The target is a bacterial OmpA family protein: MDGGHLIEGHTDNVGNPVSNQQLSEKRAQSVKDWLVISSNVPEGRFEVKGLGDTKPIADNQTEDGKAKNRRVEIILIPSATQ

The starting binder is an antibody Fv, its heavy chain (HC) and light chain (LC) each numbered sequentially: VH: QVQLVQSGPEVKKPGASVKVSCKASGYTFTRLGISWVRQAPGQGLEWLGWINPKNGDTNYAQKFQGRVTMTTDTSTSTASMELRSLRSDDTAVYYCARFSNRGFYDGGSGGSAIFFPWGQGTLVTVSS VL: DIQMTQSPVSLSASVGDRVTITCRASQSIDDYLNWYQQKPGRAPKLLIYYASNSVTGGPSRFSGRGSETEFSLTISSLQPEDFATYYCQQYESEPYTFGQGTKLEIK

Modelled complex:
Amino acid sequence: MDGGHLIEGHTDNVGNPVSNQQLSEKRAQSVKDWLVISSNVPEGRFEVKGLGDTKPIADNQTEDGKAKNRRVEIILIPSATQ
Amino acid sequence: QVQLVQSGPEVKKPGASVKVSCKASGYTFTRLGISWVRQAPGQGLEWLGWINPKNGDTNYAQKFQGRVTMTTDTSTSTASMELRSLRSDDTAVYYCARFSNRGFYDGGSGGSAIFFPWGQGTLVTVSS
Amino acid sequence: DIQMTQSPVSLSASVGDRVTITCRASQSIDDYLNWYQQKPGRAPKLLIYYASNSVTGGPSRFSGRGSETEFSLTISSLQPEDFATYYCQQYESEPYTFGQGTKLEIK
Repeated sequence: MDGGHLIEGHTDNVGNPVSNQQLSEKRAQSVKDWLVISSNVPEGRFEVKGLGDTKPIADNQTEDGKAKNRRVEIILIPSATQ
Repeated sequence: QVQLVQSGPEVKKPGASVKVSCKASGYTFTRLGISWVRQAPGQGLEWLGWINPKNGDTNYAQKFQGRVTMTTDTSTSTASMELRSLRSDDTAVYYCARFSNRGFYDGGSGGSAIFFPWGQGTLVTVSS
Repeated sequence: DIQMTQSPVSLSASVGDRVTITCRASQSIDDYLNWYQQKPGRAPKLLIYYASNSVTGGPSRFSGRGSETEFSLTISSLQPEDFATYYCQQYESEPYTFGQGTKLEIK
């Protein structure tokens, strides 16, 4: 399988947008670091992206919703060459 | 299955040298780094340094600078650590562990020394 | 060098207990902290990376918290296989350093 992995980091809405962007990038990078170690997938197949608090999937007004928004998503991208 | 299999136990006298080997399997050997970590009996863990098998680059903890040499042989997928001028307080289990450093593939600094997996350990006993 | 100080040094607990182990760094290490479990005669086993991330396939009862200088590992309901020594390890900067360990024993 020659496809890629997009690793997206997300935060809840607590804090300011700059800090949340940085946190989301670090969160995504930490998952890449683990996947590089724990899998046989070359590091070049991973792309890291922080999205801060801009893409909530749950209600930021509740603690349950905030917990769901604090997440990393891994998106498998099929190989464009095959 | 990724595995790191280490050489057997060693008994040495003070002043001697020891070489511990670590044979890797289940992945492309040059893709990731090897760190060495030791544990004296009943004690905690102490990092000695790492080697990048792709280019042979090393970085040693200052405490071991001048006494340790780390090498790899890519044809046998084997990392080795040699510790010279042994003292009784070098008695420990020596582990190899696979890891990555961001400087290995993107020129960055800091933060990816997650050790996984570990070899089974090699007991080195230094006694007169 | 960054010193990592664990507390307590040892701990007795019963199956089913909630256990928390702490780790303090001598300077900020951001979230660059791992937790390992080690059983006698065995190599350390990675449980948590980046302060709070569980390794794939690891038991959900282990959780990590903290940032900068103060970190903790919690076992929510202790199982017989959890009696071991636990180490934190920082990876903010070289030399990579470990806490002195916390031994968790059966009561």

All structures and binding changes described here are computational predictions, not experimental observations.

The first design pairs HC S112H with LC Y50H. HC Ser112, in CDR-H3, rests against target Asp33, and LC Tyr50, in CDR-L2, lies on target Lys26 and Ser30. Binding-wise, the variant is predicted to be severely impaired. It has no reliable pose, so its contacts are unknown. Histidine may crowd the serine's space or cover the target helix less well than tyrosine. The starting binder remains the running best.

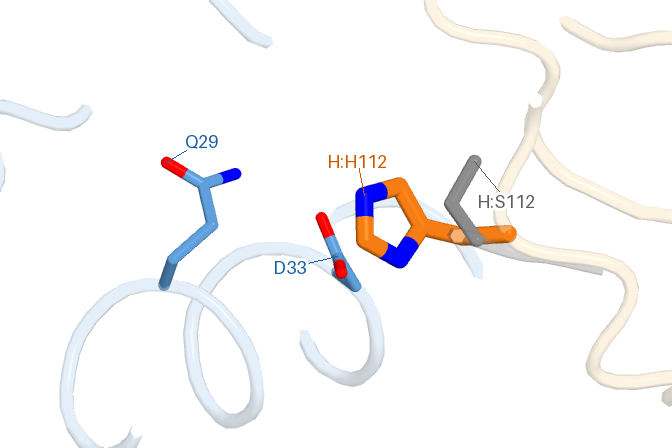
HC S112H near target Gln29 and Asp33, with the old side chain gray, the new one orange and target residues blue. Here and below, any dashes link polar atoms that lie close in one sampled model; the text goes by what most predictions agree on, which may be fewer bonds.

Next come HC S100E and LC N53D. HC Ser100, in CDR-H3, grazes target Val36 and Ile37, while LC Asn53, in CDR-L2, hydrogen-bonds to target Ser30. Predicted binding after these swaps is much weaker, and both are dropped. The complex cannot be placed with confidence, but a carboxylate plausibly fits poorly beside two hydrophobic side chains.

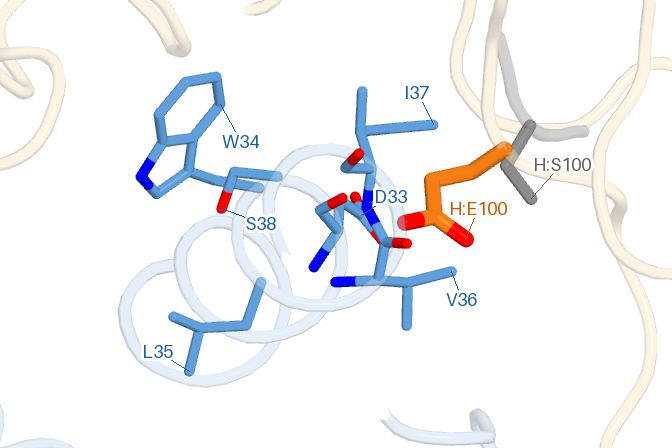
HC S100E beside target Asp33, Val36 and Ile37.

HC R31H is tried with LC V55M. HC Arg31, in CDR-H1, hydrogen-bonds to the target backbone at Ser39 and Val41, and LC Val55, in CDR-L2, touches target Trp34. The modelled complex is likely far looser than with the running best, which stands. No dependable pose emerges. Histidine may lack the reach of arginine, or methionine may be too long for its site.

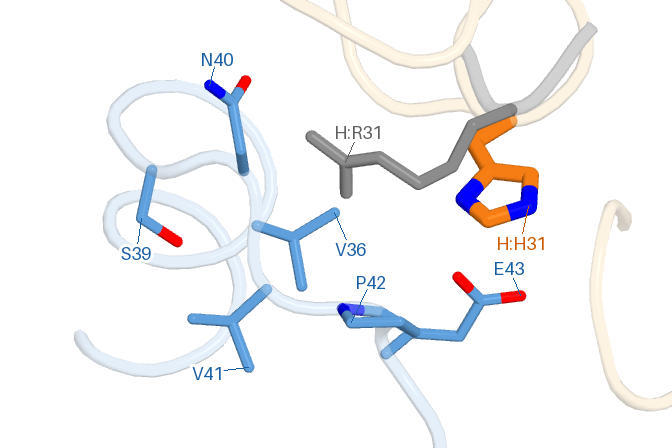
HC R31H near target Ser39, Asn40 and Val41.

Another design combines HC Y105R and LC D31Y. HC Tyr105, in CDR-H3, leans on target Glu43, while LC Asp31, in CDR-L1, has no steady partner. Binding-wise, this variant is predicted to be improved, and it becomes the running best. HC Arg105 forms a salt bridge with target Glu43, and LC Tyr31 reaches target Leu23. Packing also grows around target Val31, Asp33 and Ile37, although HC Arg31 loses its bond to target Val41. Charge pairing and added hydrophobic cover could each contribute.

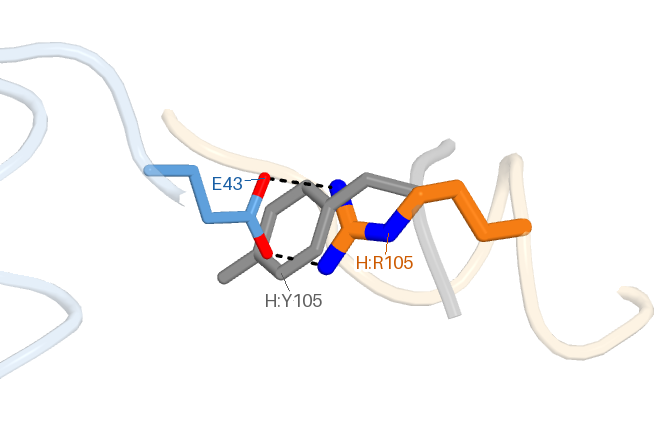
HC Y105R beside target Glu43.

HC S100D, LC Y31I and LC Y49E go in together. HC Ser100 skims target Asp33, Val36 and Ile37, LC Tyr31 touches target Leu23, and the framework residue LC Tyr49 covers target Ser30, Val31 and Trp34. Computed binding after the swaps is much weaker, so none is kept. The pose is unresolved. Possible causes include an acid placed near target Asp33 and the removal of two rings from largely nonpolar surfaces.

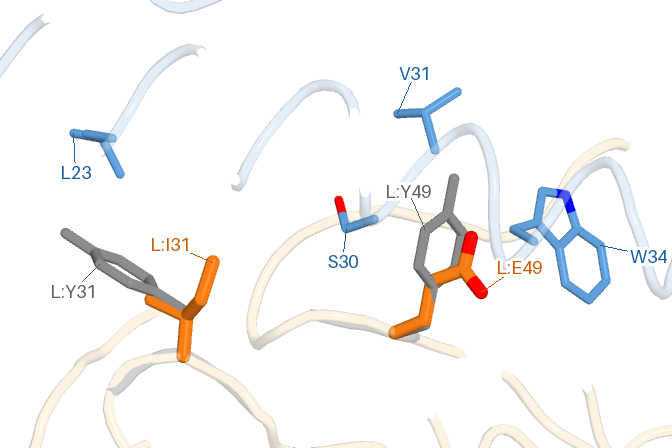
LC Y49E and LC Y31I with target Leu23, Ser30, Val31 and Trp34.

HC S100Y and HC F116Y both fall in CDR-H3. HC Ser100 makes only its glancing contacts, whereas HC Phe116 sits against target Trp34, Ile37 and Ser38. The modelled complex is likely tighter than with the running best, and both swaps carry forward. HC Tyr100 spreads over target Asp33, Val36, Ile37 and Glu43, hydrogen-bonding to the last. HC Tyr116 keeps the same partners, while HC Arg102 and HC Ile114 give up some packing. The contacts suggest that the ring at HC 100 fills space that serine leaves empty.

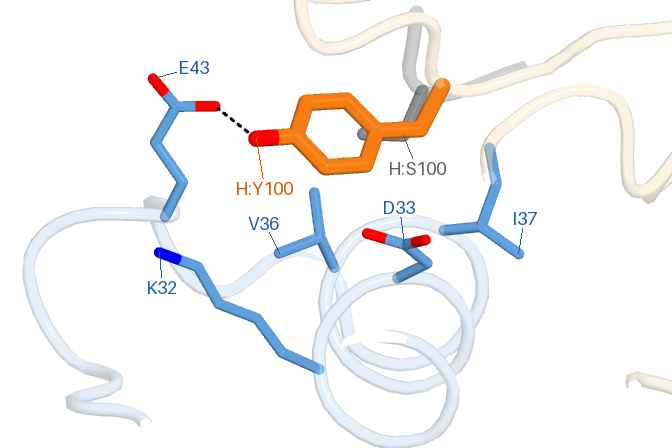
HC S100Y among target Asp33, Val36, Ile37 and Glu43.

HC R98M is paired with LC Y50S. HC Arg98, at the base of CDR-H3, touches target Ile37 and hydrogen-bonds to its backbone. LC Tyr50 lies across target Lys26, Arg27 and Ser30. Binding-wise, the variant is computed to be greatly impaired and is set aside. There is no trustworthy pose, but methionine's side chain cannot donate that hydrogen bond and serine cannot cover a ring's footprint, so either swap could be responsible.

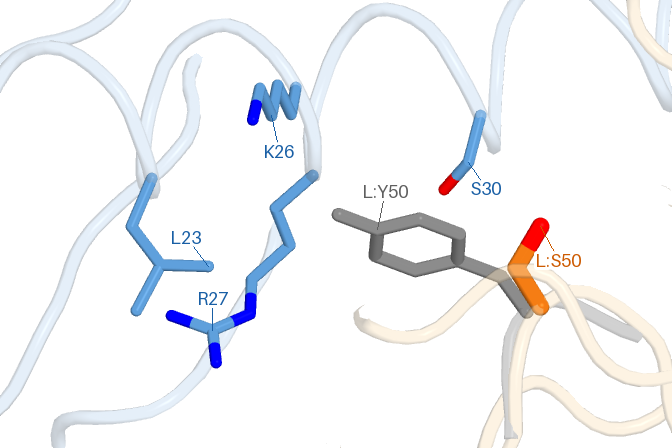
LC Y50S near target Lys26, Arg27 and Ser30.

The next design carries LC Y50F, LC V55I and LC S93E. LC Tyr50 contacts target Lys26, Arg27 and Ser30, LC Val55 meets target Trp34, and LC Ser93, in CDR-L3, has no lasting contact. Predicted binding after these swaps is stronger, and all three join the running best. Their contacts stay the same, while HC Gly26 loses a backbone hydrogen bond to target Asn40 and HC Arg31 loses contact with target Pro42. The contacts do not explain the gain, though more hydrophobic side chains may suit LC 50 and 55.

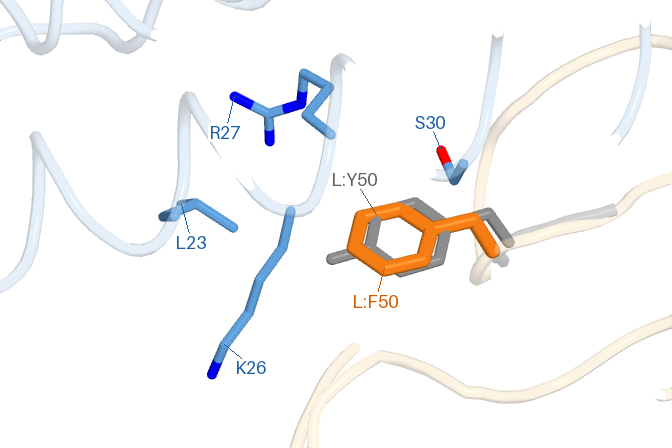
LC Y50F with target Leu23, Lys26, Arg27 and Ser30.

HC R98M returns, now with LC Y31I. HC Arg98 holds target Ile37 through packing and a bond to its backbone, and LC Tyr31 rests on target Leu23. The predicted complex is likely much looser than with the running best, and neither swap stays. No pose is reliable. Each swap has now appeared in two large losses, hinting that the arginine's hydrogen bond and the tyrosine's reach matter, but neither is tested alone.

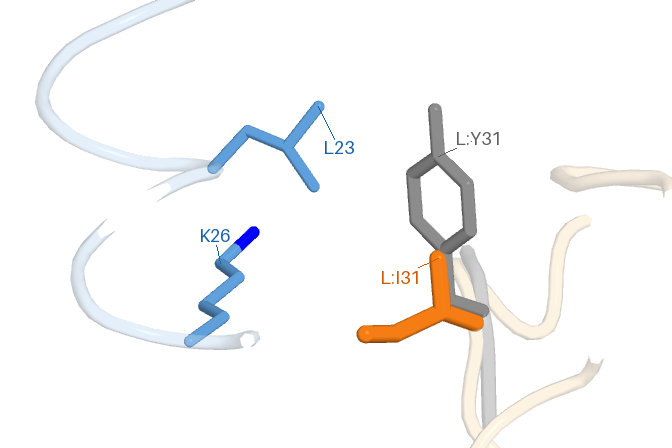
LC Y31I near target Leu23 and Lys26.

HC R102I accompanies LC F50D. HC Arg102, in CDR-H3, touches target Gln29 and forms a salt bridge with target Asp33. LC Phe50 covers target Lys26, Arg27 and Ser30. Binding-wise, the variant is expected to be severely impaired, leaving the running best in place. Its placement is uncertain. Isoleucine cannot keep the salt bridge, and any attraction between aspartate and the target's basic residues fails to rescue the design, perhaps because their aliphatic stems favor a ring.

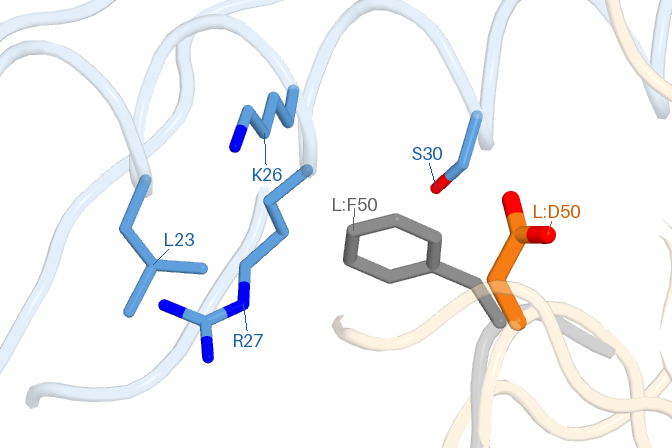
LC F50D beside target Lys26, Arg27 and Ser30.

HC G26Y and HC F104L come next. HC Gly26, in CDR-H1, only brushes target Asn40, and HC Phe104, in CDR-H3, has no consistent target contact. Computed binding after the pair is stronger, making this the running best. HC Tyr26 still only brushes target Asn40, and HC Leu104 gains no partner. The contacts offer no explanation, though an effect on loop shape is possible.

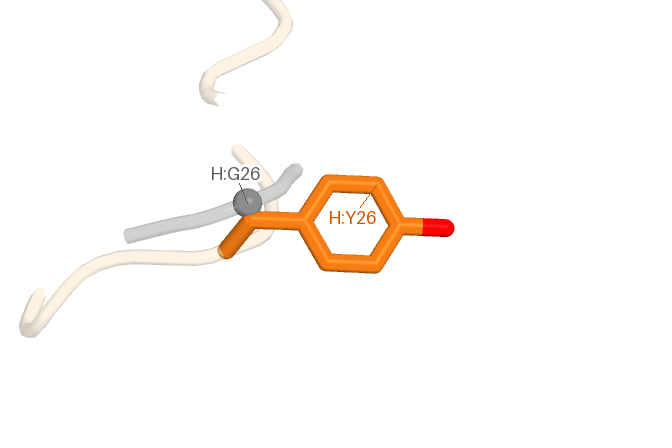
A close-up of HC G26Y.

HC R31N is combined with HC I114F. In the running best, HC Arg31 hydrogen-bonds to the backbone of target Val41, and HC Ile114, in CDR-H3, meets target Ile37. The modelled complex is likely far looser, so both swaps are discarded. HC Asn31 has no steady hold on the target, and HC Phe114 lies on target Asp33 and Trp34 instead. HC Tyr100 loses packing against target Glu43, as does HC Tyr116 against target Ile37. Asparagine is probably too short, and the added ring may displace its neighbors.

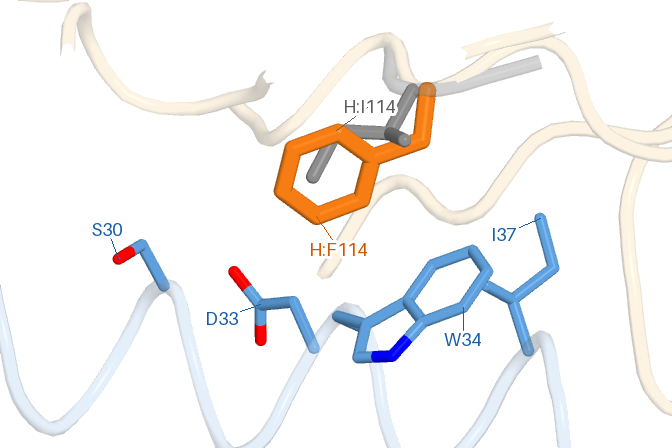
HC I114F among target Asp33, Trp34 and Ile37.

HC Y100P is tried with two reversions, LC F50Y and LC I55V. HC Tyr100 now contacts target Asp33, Val36 and Glu43, with a hydrogen bond to the glutamate. LC Phe50 spans target Leu23, Lys26, Arg27 and Ser30, and LC Ile55 touches target Trp34. Binding-wise, the variant is predicted to be impaired and is not kept. HC Pro100 meets target Asp33 and Ile37 but misses Val36 and Glu43. LC Tyr50 loses target Leu23, while LC Val55 keeps its partner. The lost hydrogen bond and reduced hydrophobic cover may share the cost.

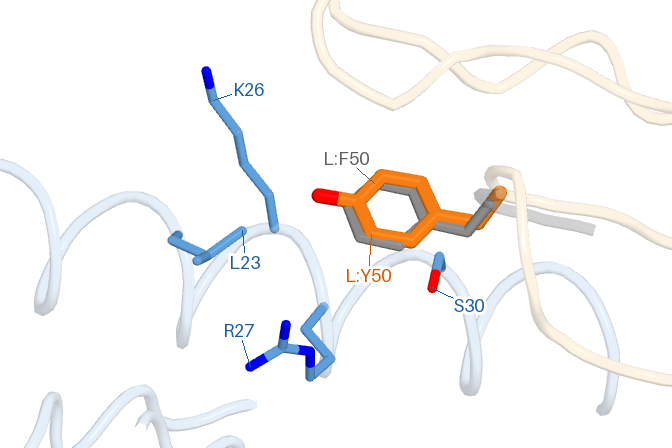
LC F50Y with target Leu23, Lys26, Arg27 and Ser30.

Another design introduces HC R102G and LC Y49G. HC Arg102 pairs with target Asp33 and touches Gln29, while LC Tyr49 lies over target Ser30, Val31 and Trp34. Predicted binding after these swaps is far weaker, and the running best holds. Neither glycine keeps a steady contact, LC Thr56 loses its hydrogen bond to target Trp34, and LC Arg65 ends up near the like-charged target Arg70. Removing two large interface side chains probably costs both charge pairing and packing.

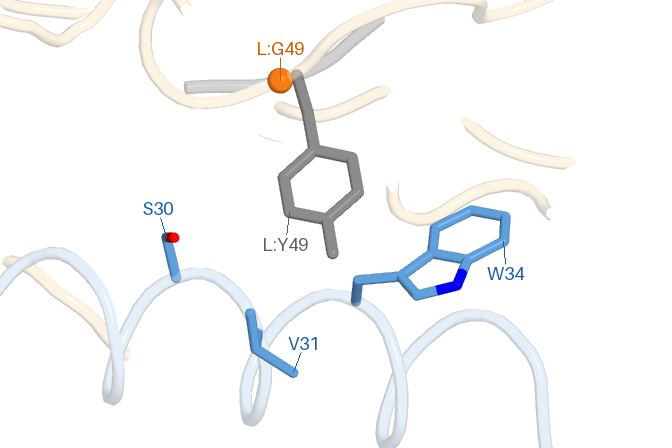
LC Y49G near target Ser30, Val31 and Trp34.

HC L32I goes in with the reversion HC Y116F. HC Leu32, in CDR-H1, sits on target Ile37, and HC Tyr116 contacts target Trp34, Ile37 and Ser38. The computed complex is likely about as tight as with the running best, which is retained. HC Ile32 only grazes target Val36 and Ile37, and HC Phe116 keeps all its partners. The hydroxyl at HC 116 therefore seems to matter little, although the two swaps could offset each other.

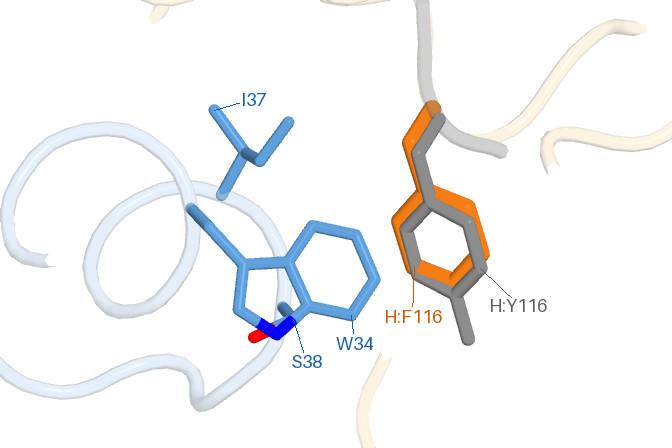
HC Y116F beside target Trp34, Ile37 and Ser38.

HC Y100S, HC R102T and LC N53D are made together. HC Tyr100 covers target Asp33 and Val36 and bonds to Glu43, HC Arg102 engages target Gln29 and Asp33, and LC Asn53 bonds to target Ser30. Binding-wise, this variant is modelled as impaired, and it is dropped. HC Ser100 just skims target Ile37. HC Thr102 hydrogen-bonds to target Glu43 in place of the salt bridge, and LC Asp53 preserves the bond to target Ser30. The lost contacts point toward the HC swaps as the likelier cause.

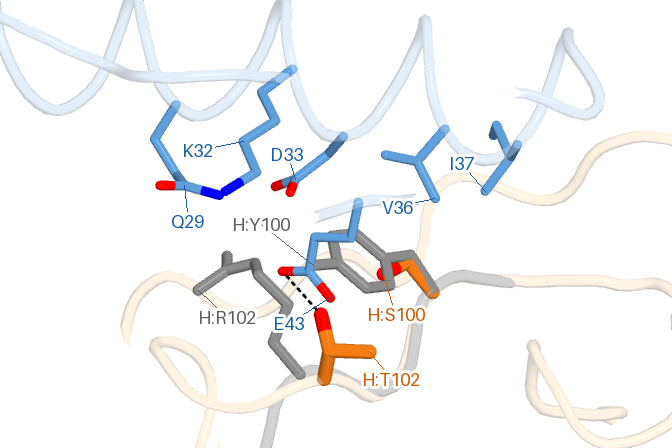
HC Y100S and HC R102T with target Gln29, Asp33, Val36, Ile37 and Glu43.

HC Y27R and HC L32R, both in CDR-H1, are combined with LC I55L. HC Tyr27 lightly touches target Asn40, HC Leu32 rests on target Ile37, and LC Ile55 meets target Trp34. Expected binding after these swaps is weaker, so none is adopted. HC Arg27 and LC Leu55 keep the same partners. HC Arg32 touches target Val36 and bonds to the target backbone at Val36, Ser39 and Val41, and HC Arg31 and HC Arg98 also gain contacts. However, the hydrogen bonds from HC Tyr100 to target Glu43 and from LC Thr56 to target Trp34 disappear. The new bonds may not repay those losses and the cost of burying a charge.

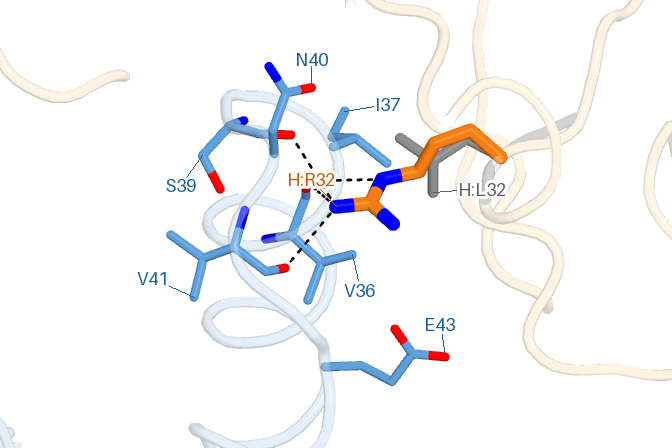
HC L32R near target Val36, Ile37, Ser39 and Val41.

The overall best design carries HC G26Y, S100Y, F104L, Y105R and F116Y, with LC D31Y, Y50F, V55I and S93E. Its interface is modelled with confidence, and its predicted binding is far stronger than at the start.

Its sequence is: VH: QVQLVQSGPEVKKPGASVKVSCKASYYTFTRLGISWVRQAPGQGLEWLGWINPKNGDTNYAQKFQGRVTMTTDTSTSTASMELRSLRSDDTAVYYCARFYNRGLRDGGSGGSAIFYPWGQGTLVTVSS VL: DIQMTQSPVSLSASVGDRVTITCRASQSIDYYLNWYQQKPGRAPKLLIYFASNSITGGPSRFSGRGSETEFSLTISSLQPEDFATYYCQQYEEEPYTFGQGTKLEIK

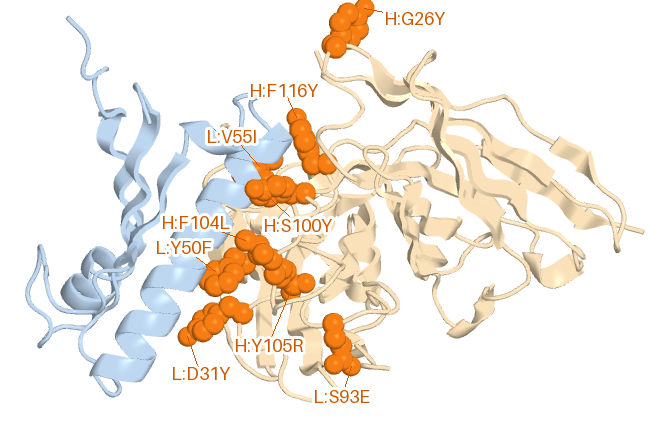
The whole final complex, with the target pale blue, the binder pale orange and side chains that differ from the start as orange spheres.

The predictions favor a binder that covers the target's helical face from Leu23 to Ser38 with aromatic and aliphatic side chains. That means rings at LC 31, 49 and 50 and at HC 116, with LC Leu46 and Ile55 against target Trp34, and HC Leu32 and Ile114 against target Ile37. Tyrosine suits HC 100, where it both covers target Val36 and bonds to target Glu43.

Around this core, the favored design keeps two salt bridges, HC Arg102 to target Asp33 and LC Asp30 to target Lys26. The one from HC Arg105 does not persist in the final model. Long arginines at HC 31 and 98 reach the target backbone, while small polar residues at HC 112, LC 53 and LC 56 bond to target Asp33, Ser30 and Trp34, respectively.

Because the swaps come in groups, each positional preference is an inference. Within that limit, the predictions argue against acids at HC 100, extra bulk at HC 112 or 114, replacing the arginines at HC 31, 98 and 102, and trading the LC interface rings for small or acidic side chains.